# Shaping a nanobody against an AraC-family regulator

A lysine on one target helix sits amid acidic side chains from the starting nanobody. The target is an AraC-family transcriptional regulator from Geomicrobium sp. JCM 19055. All structures and binding effects here are computed predictions, not measurements.

Target sequence: MSLSMNATYLSTLFKKEVGITLSSYVQNQKIFEACALMTQTDLTITEIYYRLGFYDQSYFSKVFKKVVGTSPKQYKRTIQSHAASPLLKIENTHT

Starting nanobody: EVQLLESGGGLVQPGGSLRLSCAASGRGASRYEMGWFRQAPGKGREFVATIDPSGINTYYGDSVKGRFTISRDNSKNTAYLQMNSLRAEDTAVYYCAADKPDDFFGTDEDDYEYWGQGTQVTVSS

Predicted structure:
């Protein structure tokens, strides 16, 4: 294998070995980071996707729903509803 | 609880215009983001347009940009969809939807908590 491989060959090899394109893999990692930020911070959805290099709300929503299975708004609402449940606090026996 | 009632649907010729109304009632209705979706026969629900509580900020689906205009009158708790240059592919049941606002517009049907019953728009010669 030549050490001077071009970008097209490396992208093809990545897809062959990993099963998805490098671009898709990077997008998936960005979406997982978005979920973590929604859970761990008070950042707005707009602040989050801007930090992750998305500048189009429609595109971010599409990618997010493809990866997570729900929209960004619905996902954030679910986290907030879960965090507010008094039953979940009771079930946490280490407190 | 927010309740939504659509009106203004009907039969119109291609190239024609129609204005839909969505009257919202219930506590805090003026503070909700209001949007329009449509469902053509045999298809899923498609996002059309949405407007924030202030009435200033709007967002449109690609298929209707430049032809449709969303507006609202908060003194009447009513959102409007002005549909111009209508085409056969605009034929659908149009649904009004409402949800608590975020800095992120709702463009997916799962983003909206409240729904109207729908009003039929038919574009036919």
């Amino acid at each position: 294998m030549s050490l001077s491989m071009n970008a097209t060959y490396l992208s093809t090899l990545f897809k062959k070995e990993v099963g998805i394109t490098l671009s898709s893999y990077v997008q998936n990692q960005k979406i997982f980071e978005a979920c973590a930020l929604m859970t761990q911070t008070d950042l707005t959805i707009t602040e989050i996707y801007y930090r992750l290099g998305f500048y189009d709300q429609s595109y971010f929503s599409k990618v997010f729903k493809k990866v997570v299975g729900t929209s960004p708004k619905q996902y954030k609402r679910t986290i907030q509803s879960h965090a507010a449940s008094p039953l979940l606090k009771i079930e946490n026996t280490h407190t | 609880e927010v309740q939504l009632l659509e009106s203004g649907g009907g039969l119109v010729q291609p190239g024609g215009s129609l204005r839909l109304s969505c009257a919202a009632s219930g506590r805090g209705a003026s503070r909700y983001e209001m949007g329009w979706f449509r469902q053509a026969p045999g298809k899923g629900r498609e996002f059309v347009a949405t407007i924030d509580p202030s009435g200033i900020n709007t967002y449109y689906g690609d298929s209707v940009k430049g032809r449709f205009t969303i507006s609202r009158d908060n003194s009447k708790n009513t959102a409007y969809l002005q549909m111009n240059s209508l085409r056969a592919e605009d034929t659908a049941v149009y649904y009004c939807a409402a949800d608590k606002p975020d800095d992120f517009f709702g463009t997916d049907e799962d983003d909206y908590e409240y729904w109207g019953q729908g009003t039929q728009v038919t574009v036919s010669s």

Numbering runs sequentially along each chain. That lysine, target Lys73, forms salt bridges with binder Glu33 in CDR1 and Asp99 in CDR3, the loop supplying most of the interface. Each trial mutates the parent sequence, meaning the best binder design so far.

## Trial 1

For predicted binding, is the Ala29Val, Thr107Ile and Asp110Glu variant an upgrade or a downgrade?

Result: An upgrade, and it becomes the parent sequence. In CDR3, Thr107 only grazes the target, whereas the larger, nonpolar Ile107 rests against target Gln57, Ser58 and Ser61. Glu110 trades a salt bridge with target Lys65 for a hydrogen bond to the target's Ser71 backbone. Position 29 in CDR1 makes no lasting contact either way, so the CDR3 mutations are the likelier contributors.

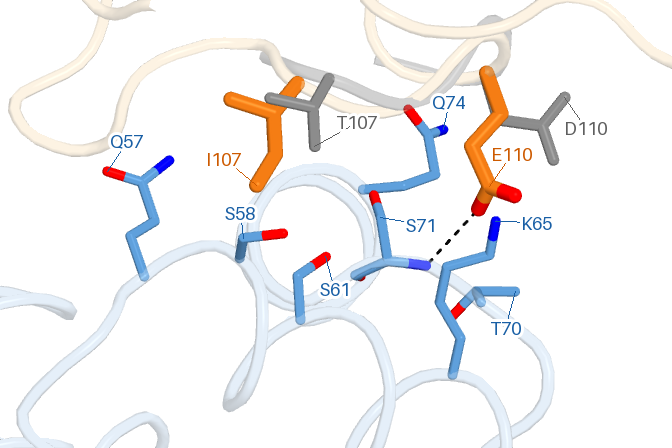
Asp110Glu and Thr107Ile, with old side chains gray and new ones orange, near target Gln57, Ser61, Lys65 and Ser71 in blue. Dashes in these pictures mark polar contacts in a single prediction; only those that persist from model to model count as bonds in the text.

## Trial 2

How does the Asp52Asn and Asp99Met variant stack up against the parent sequence?

Result: Behind it in predicted binding. Methionine cannot replace Asp99's salt bridges with target Lys73 and Arg77, a plausible cause since Asp52 in CDR2 has no stable contact. The variant cannot be reliably placed on the target, so its own contacts are unknown.

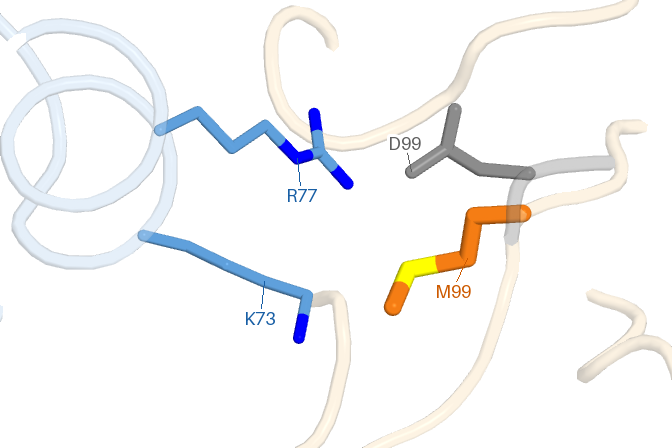
Asp99Met beside target Lys73 and Arg77.

## Trial 3

Is complex formation favoured or disfavoured by Asp103Tyr and Ile107Thr?

Result: Strongly disfavoured in the prediction. Binder Asp103 hydrogen-bonds to the target's Thr46 backbone and pairs with target Lys76. Tyrosine removes that charge, while restoring Thr107 probably sacrifices the isoleucine's packing. No dependable arrangement emerges.

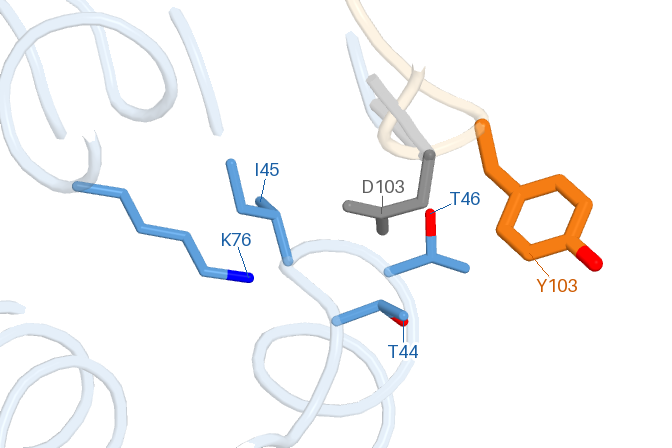
Asp103Tyr near target Thr44, Thr46 and Lys76.

## Trial 4

How do Asp108Leu and Asp111Tyr affect this binder?

Result: It is expected to underperform the parent sequence badly. In CDR3, Asp108 bonds with target Ser61 and Lys65, while Asp111 hydrogen-bonds to target Ser71 and lies against Lys73. Larger, uncharged replacements seem ill suited to this polar patch, though their placement is uncertain.

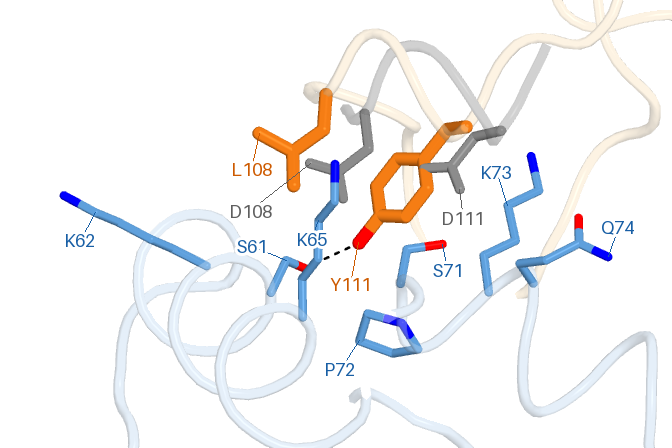
Asp111Tyr and Asp108Leu near target Ser61, Lys65, Ser71 and Lys73.

## Trial 5

Do Asp103Glu and Asp111Asn raise, lower or preserve predicted binding?

Result: They lower it sharply. One lengthens the acid facing target Lys76, and the other neutralises the acid beside target Lys73. The new contacts are unresolved, but reach, charge or both may matter even in such conservative swaps.

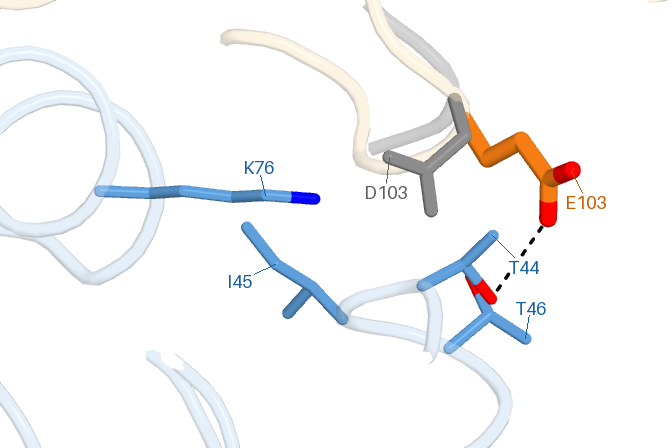
Asp103Glu beside target Thr44, Thr46 and Lys76.

## Trial 6

Is the Asp99Tyr and Phe105Ser variant an upgrade or a downgrade?

Result: A large predicted downgrade. Binder position 99 again loses the charge that pairs with target Lys73 and Arg77. Phe105 in CDR3 bonds to target Gln57 through its backbone, as serine also could, so without a trustworthy structure that mutation's role is unclear.

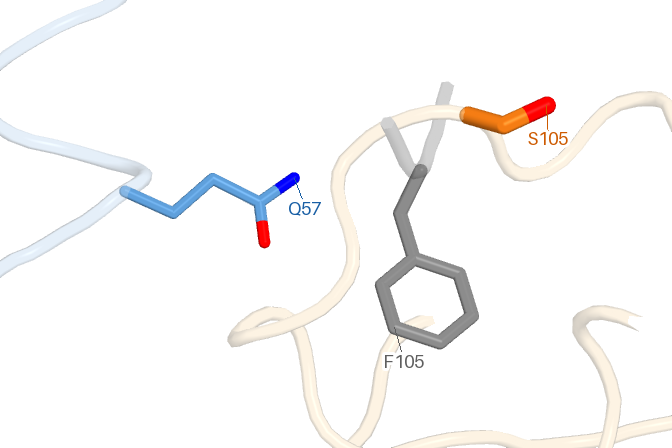
Phe105Ser beside target Gln57.

## Trial 7

How does the Asp102Ser and Phe104Tyr variant compare with the parent sequence?

Result: Ahead in predicted binding, and both CDR3 mutations carry forward. Tyr104 keeps the ring's contacts with target Ile45, Tyr49, Gln57, Phe60 and Pro72 and also reaches Lys73, which Ser102 touches less than aspartate does. Binder Glu110 gains contact with target Gln74. Neither mutation can be credited alone.

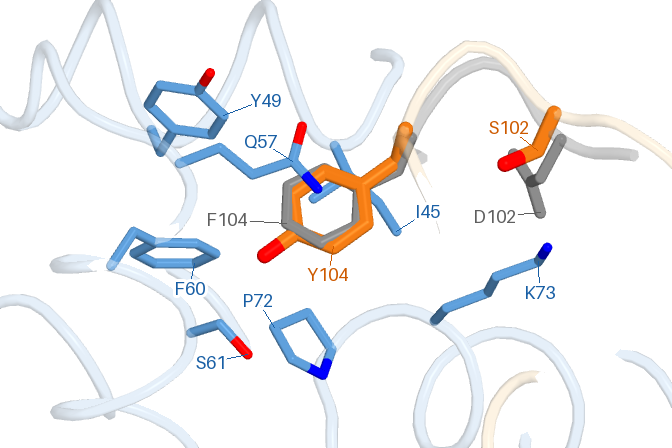
Phe104Tyr and Asp102Ser near target Ile45, Tyr49, Phe60 and Lys73.

## Trial 8

Do Phe105Ser and Asp111Thr favour or disfavour complex formation?

Result: They are predicted to disfavour it heavily. Serine lacks the ring now resting on target Gln57, and threonine removes the negative charge beside target Ser71 and Lys73. Either loss could explain why no convincing complex appears.

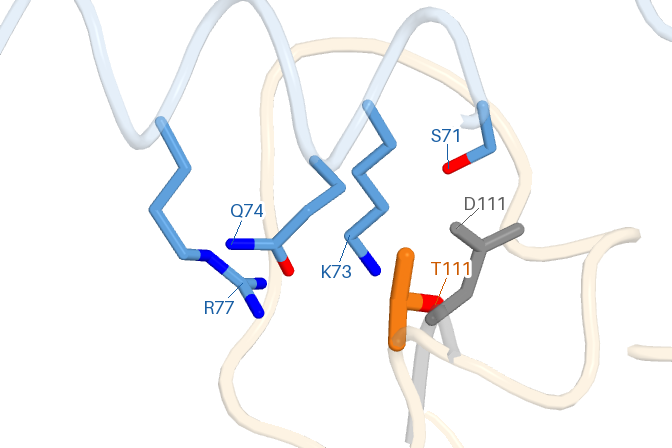
Asp111Thr near target Ser71, Lys73 and Arg77.

## Trial 9

What do Asp103Asn and Tyr104Asp do to this binder?

Result: It is predicted to outperform the parent sequence by far, and replaces it. Asp104 gives up much of the aromatic packing but forms a salt bridge with target Lys76, a hydrogen bond to the target's Ile45 backbone, and another from its own backbone to target Lys73. Asn103 merely brushes target Thr44, losing the Thr46 bond.

Elsewhere, binder Tyr59 gains a hydrogen bond to the target's Gln57 backbone, and binder Lys100 loses one to target Lys73. An acid plausibly suits these neighbouring target lysines better than a ring does, although the mutations are not tested separately.

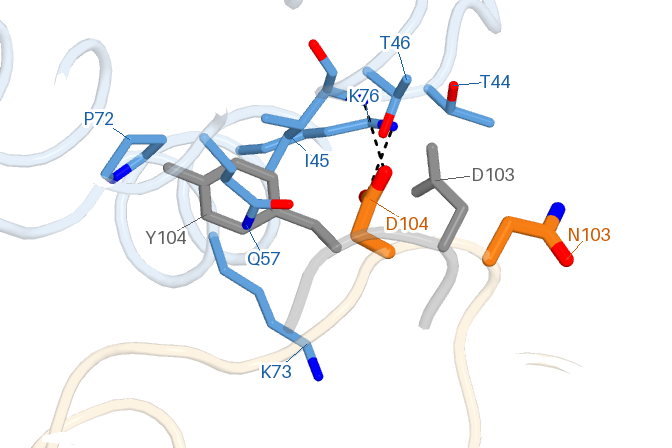
Tyr104Asp and Asp103Asn near target Thr44, Ile45, Lys73 and Lys76.

## Trial 10

Is binding raised, lowered or preserved by Asp99Phe, Asp104Gly and Phe105Leu?

Result: Predicted binding falls steeply. Acids pairing with target Lys73, Lys76 and Arg77 disappear together, probably weakening charge attraction. The binder's position becomes uncertain, and Leu105's share is unknown.

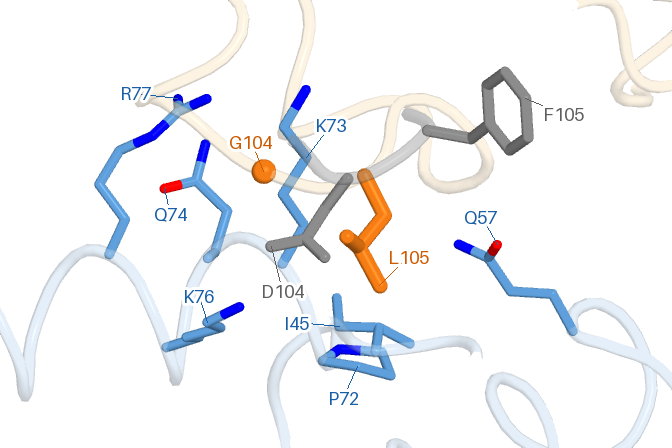
Phe105Leu and Asp104Gly, overlaid on the earlier design's pose, near target Ile45, Gln57, Lys73 and Lys76.

## Trial 11

Are Gly106Asp and Asp111Ser an upgrade or a downgrade?

Result: A major downgrade in modelled binding. Unlike glycine, Asp106 in CDR3 forms a salt bridge with target Lys73, but Ser111 loses the hydrogen bond to target Ser71 and only skims Lys73. Moving an acid along the loop apparently does not preserve its value.

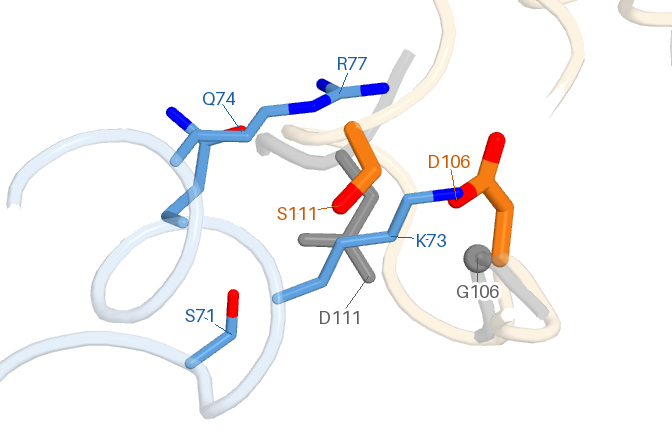
Asp111Ser and Gly106Asp near target Ser71, Lys73 and Arg77.

## Trial 12

Where does the Ser102Thr, Phe105Gln and Asp111Arg variant stand against the parent sequence?

Result: Far behind in predicted binding. Arg111 reverses the charge beside target Lys73, suggesting repulsion, though no reliable structure confirms this. The mutations at 102 and 105, near target Lys73 and Gln57 respectively, may also contribute.

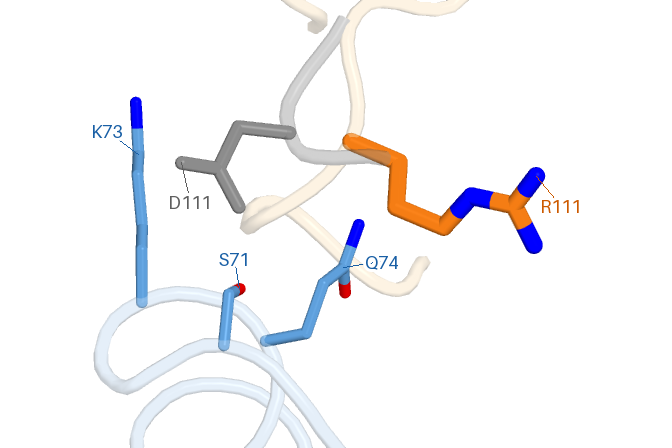
Asp111Arg, overlaid on the earlier design's pose, near target Ser71, Lys73 and Gln74.

## Trial 13

Is complex formation favoured or disfavoured by Glu33Asp, Tyr59Asp and Ser102Arg?

Result: Greatly disfavoured, as computed. The shorter Asp33 may fail to reach target Lys73, and Arg102 may repel it. In CDR2, Asp59 replaces a tyrosine that hydrogen-bonds to the target backbone at Gln57 and Ser58. The resulting geometry is undetermined.

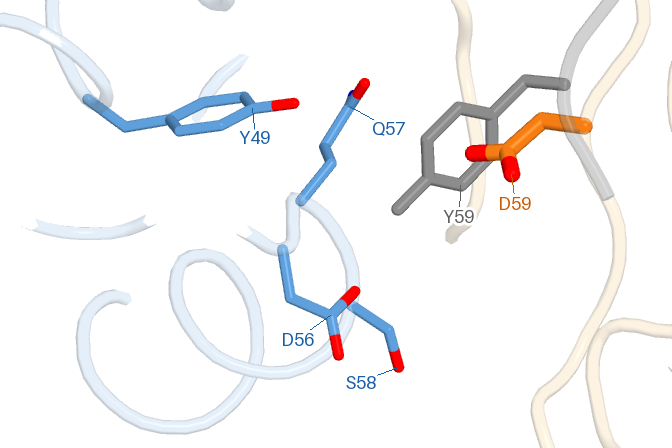
Tyr59Asp near target Asp56, Gln57 and Ser58.

## Trial 14

How does the binder fare with Asp99Gly and Asp104Leu?

Result: It is expected to fall far short of the parent sequence. Leucine might suit target Ile45, but neither replacement can retain the salt bridges to target Lys73, Lys76 and Arg77. No clear docking arrangement results.

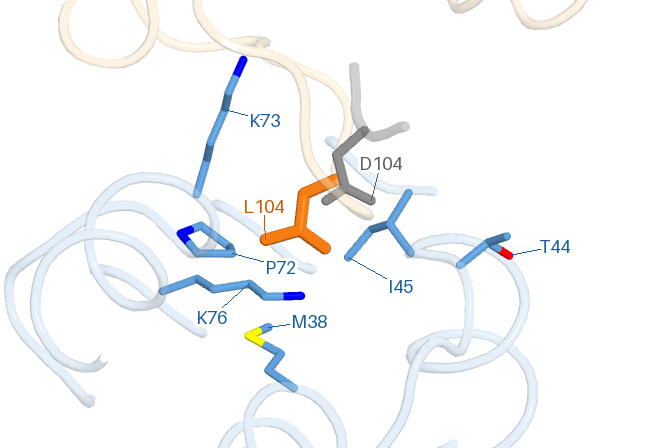
Asp104Leu near target Ile45, Lys73 and Lys76.

## Trial 15

Do Tyr59Phe and Asp111Phe raise, lower or preserve predicted binding?

Result: They lower it greatly. Phenylalanine has neither the hydroxyl for bonding to the target backbone at Gln57 and Ser58 nor the carboxylate for target Ser71. Those losses may explain why the complex is poorly defined.

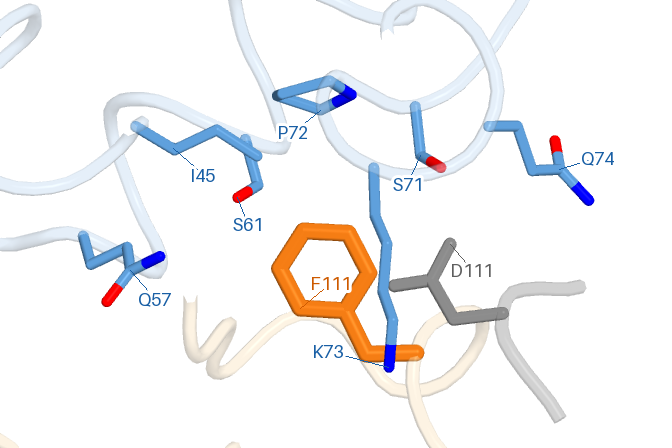
Asp111Phe near target Ser71, Pro72 and Lys73.

## Trial 16

Is the Tyr59Ile and Asp111Gln variant an upgrade or a downgrade?

Result: A steep predicted downgrade. Ile59 scarcely reaches target Gln57, and Gln111 still lies against target Ser71 and Lys73, but both positions lose their hydrogen bonds. Binder Glu110 also switches from target Ser71 to Lys65. Contact alone seems insufficient here.

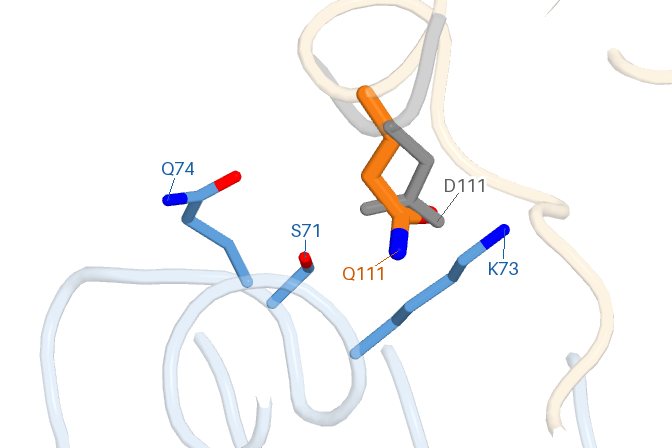
Asp111Gln beside target Ser71, Lys73 and Gln74.

## Trial 17

How does the Ile107Gln and Asp111Glu variant stack up against the parent sequence?

Result: Far behind in computed binding. Glu111 keeps the charge but may be too long to bond with target Ser71, while polar Gln107 may fit less snugly against target Gln57, Ser58 and Ser61. The structure is too uncertain to tell.

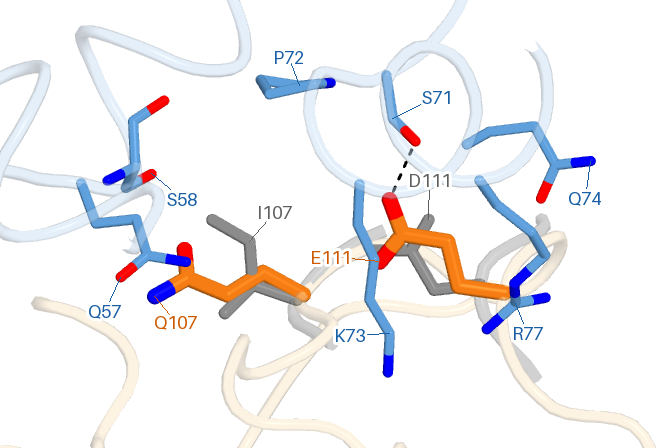
Asp111Glu and Ile107Gln near target Gln57, Ser58, Ser71 and Lys73.

## What this target wants

The best design comes from trial 9 and is predicted to bind far better than the start. It carries Ala29Val, Asp102Ser, Asp103Asn, Phe104Asp, Thr107Ile and Asp110Glu.

Final sequence: EVQLLESGGGLVQPGGSLRLSCAASGRGVSRYEMGWFRQAPGKGREFVATIDPSGINTYYGDSVKGRFTISRDNSKNTAYLQMNSLRAEDTAVYYCAADKPSNDFGIDEEDYEYWGQGTQVTVSS

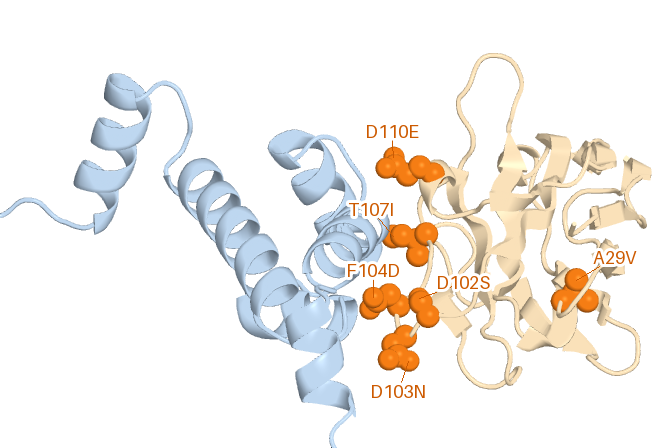
The final complex, with the target pale blue, the binder pale orange and side chains that differ from the start as orange spheres.

The predictions favour binder acids facing the target's basic residues: Glu33 at Lys73, Asp99 at Lys73 and Arg77, Asp104 at Lys76, and Asp108 at Lys65. Binder Glu110 and Asp111 add hydrogen bonds at target Ser71. Around target Gln57, the preferred binder features are Tyr59's hydroxyl, Phe105's backbone bond and Ile107's nonpolar bulk.

The predictions discourage removing the acid at binder position 99 or 104, replacing Tyr59 or Phe105, and placing arginine near target Lys73. Every variant lacking Asp111 fares far worse, including those with asparagine or glutamate, suggesting that both charge and length matter. Because every trial combines mutations, these individual preferences remain inferences.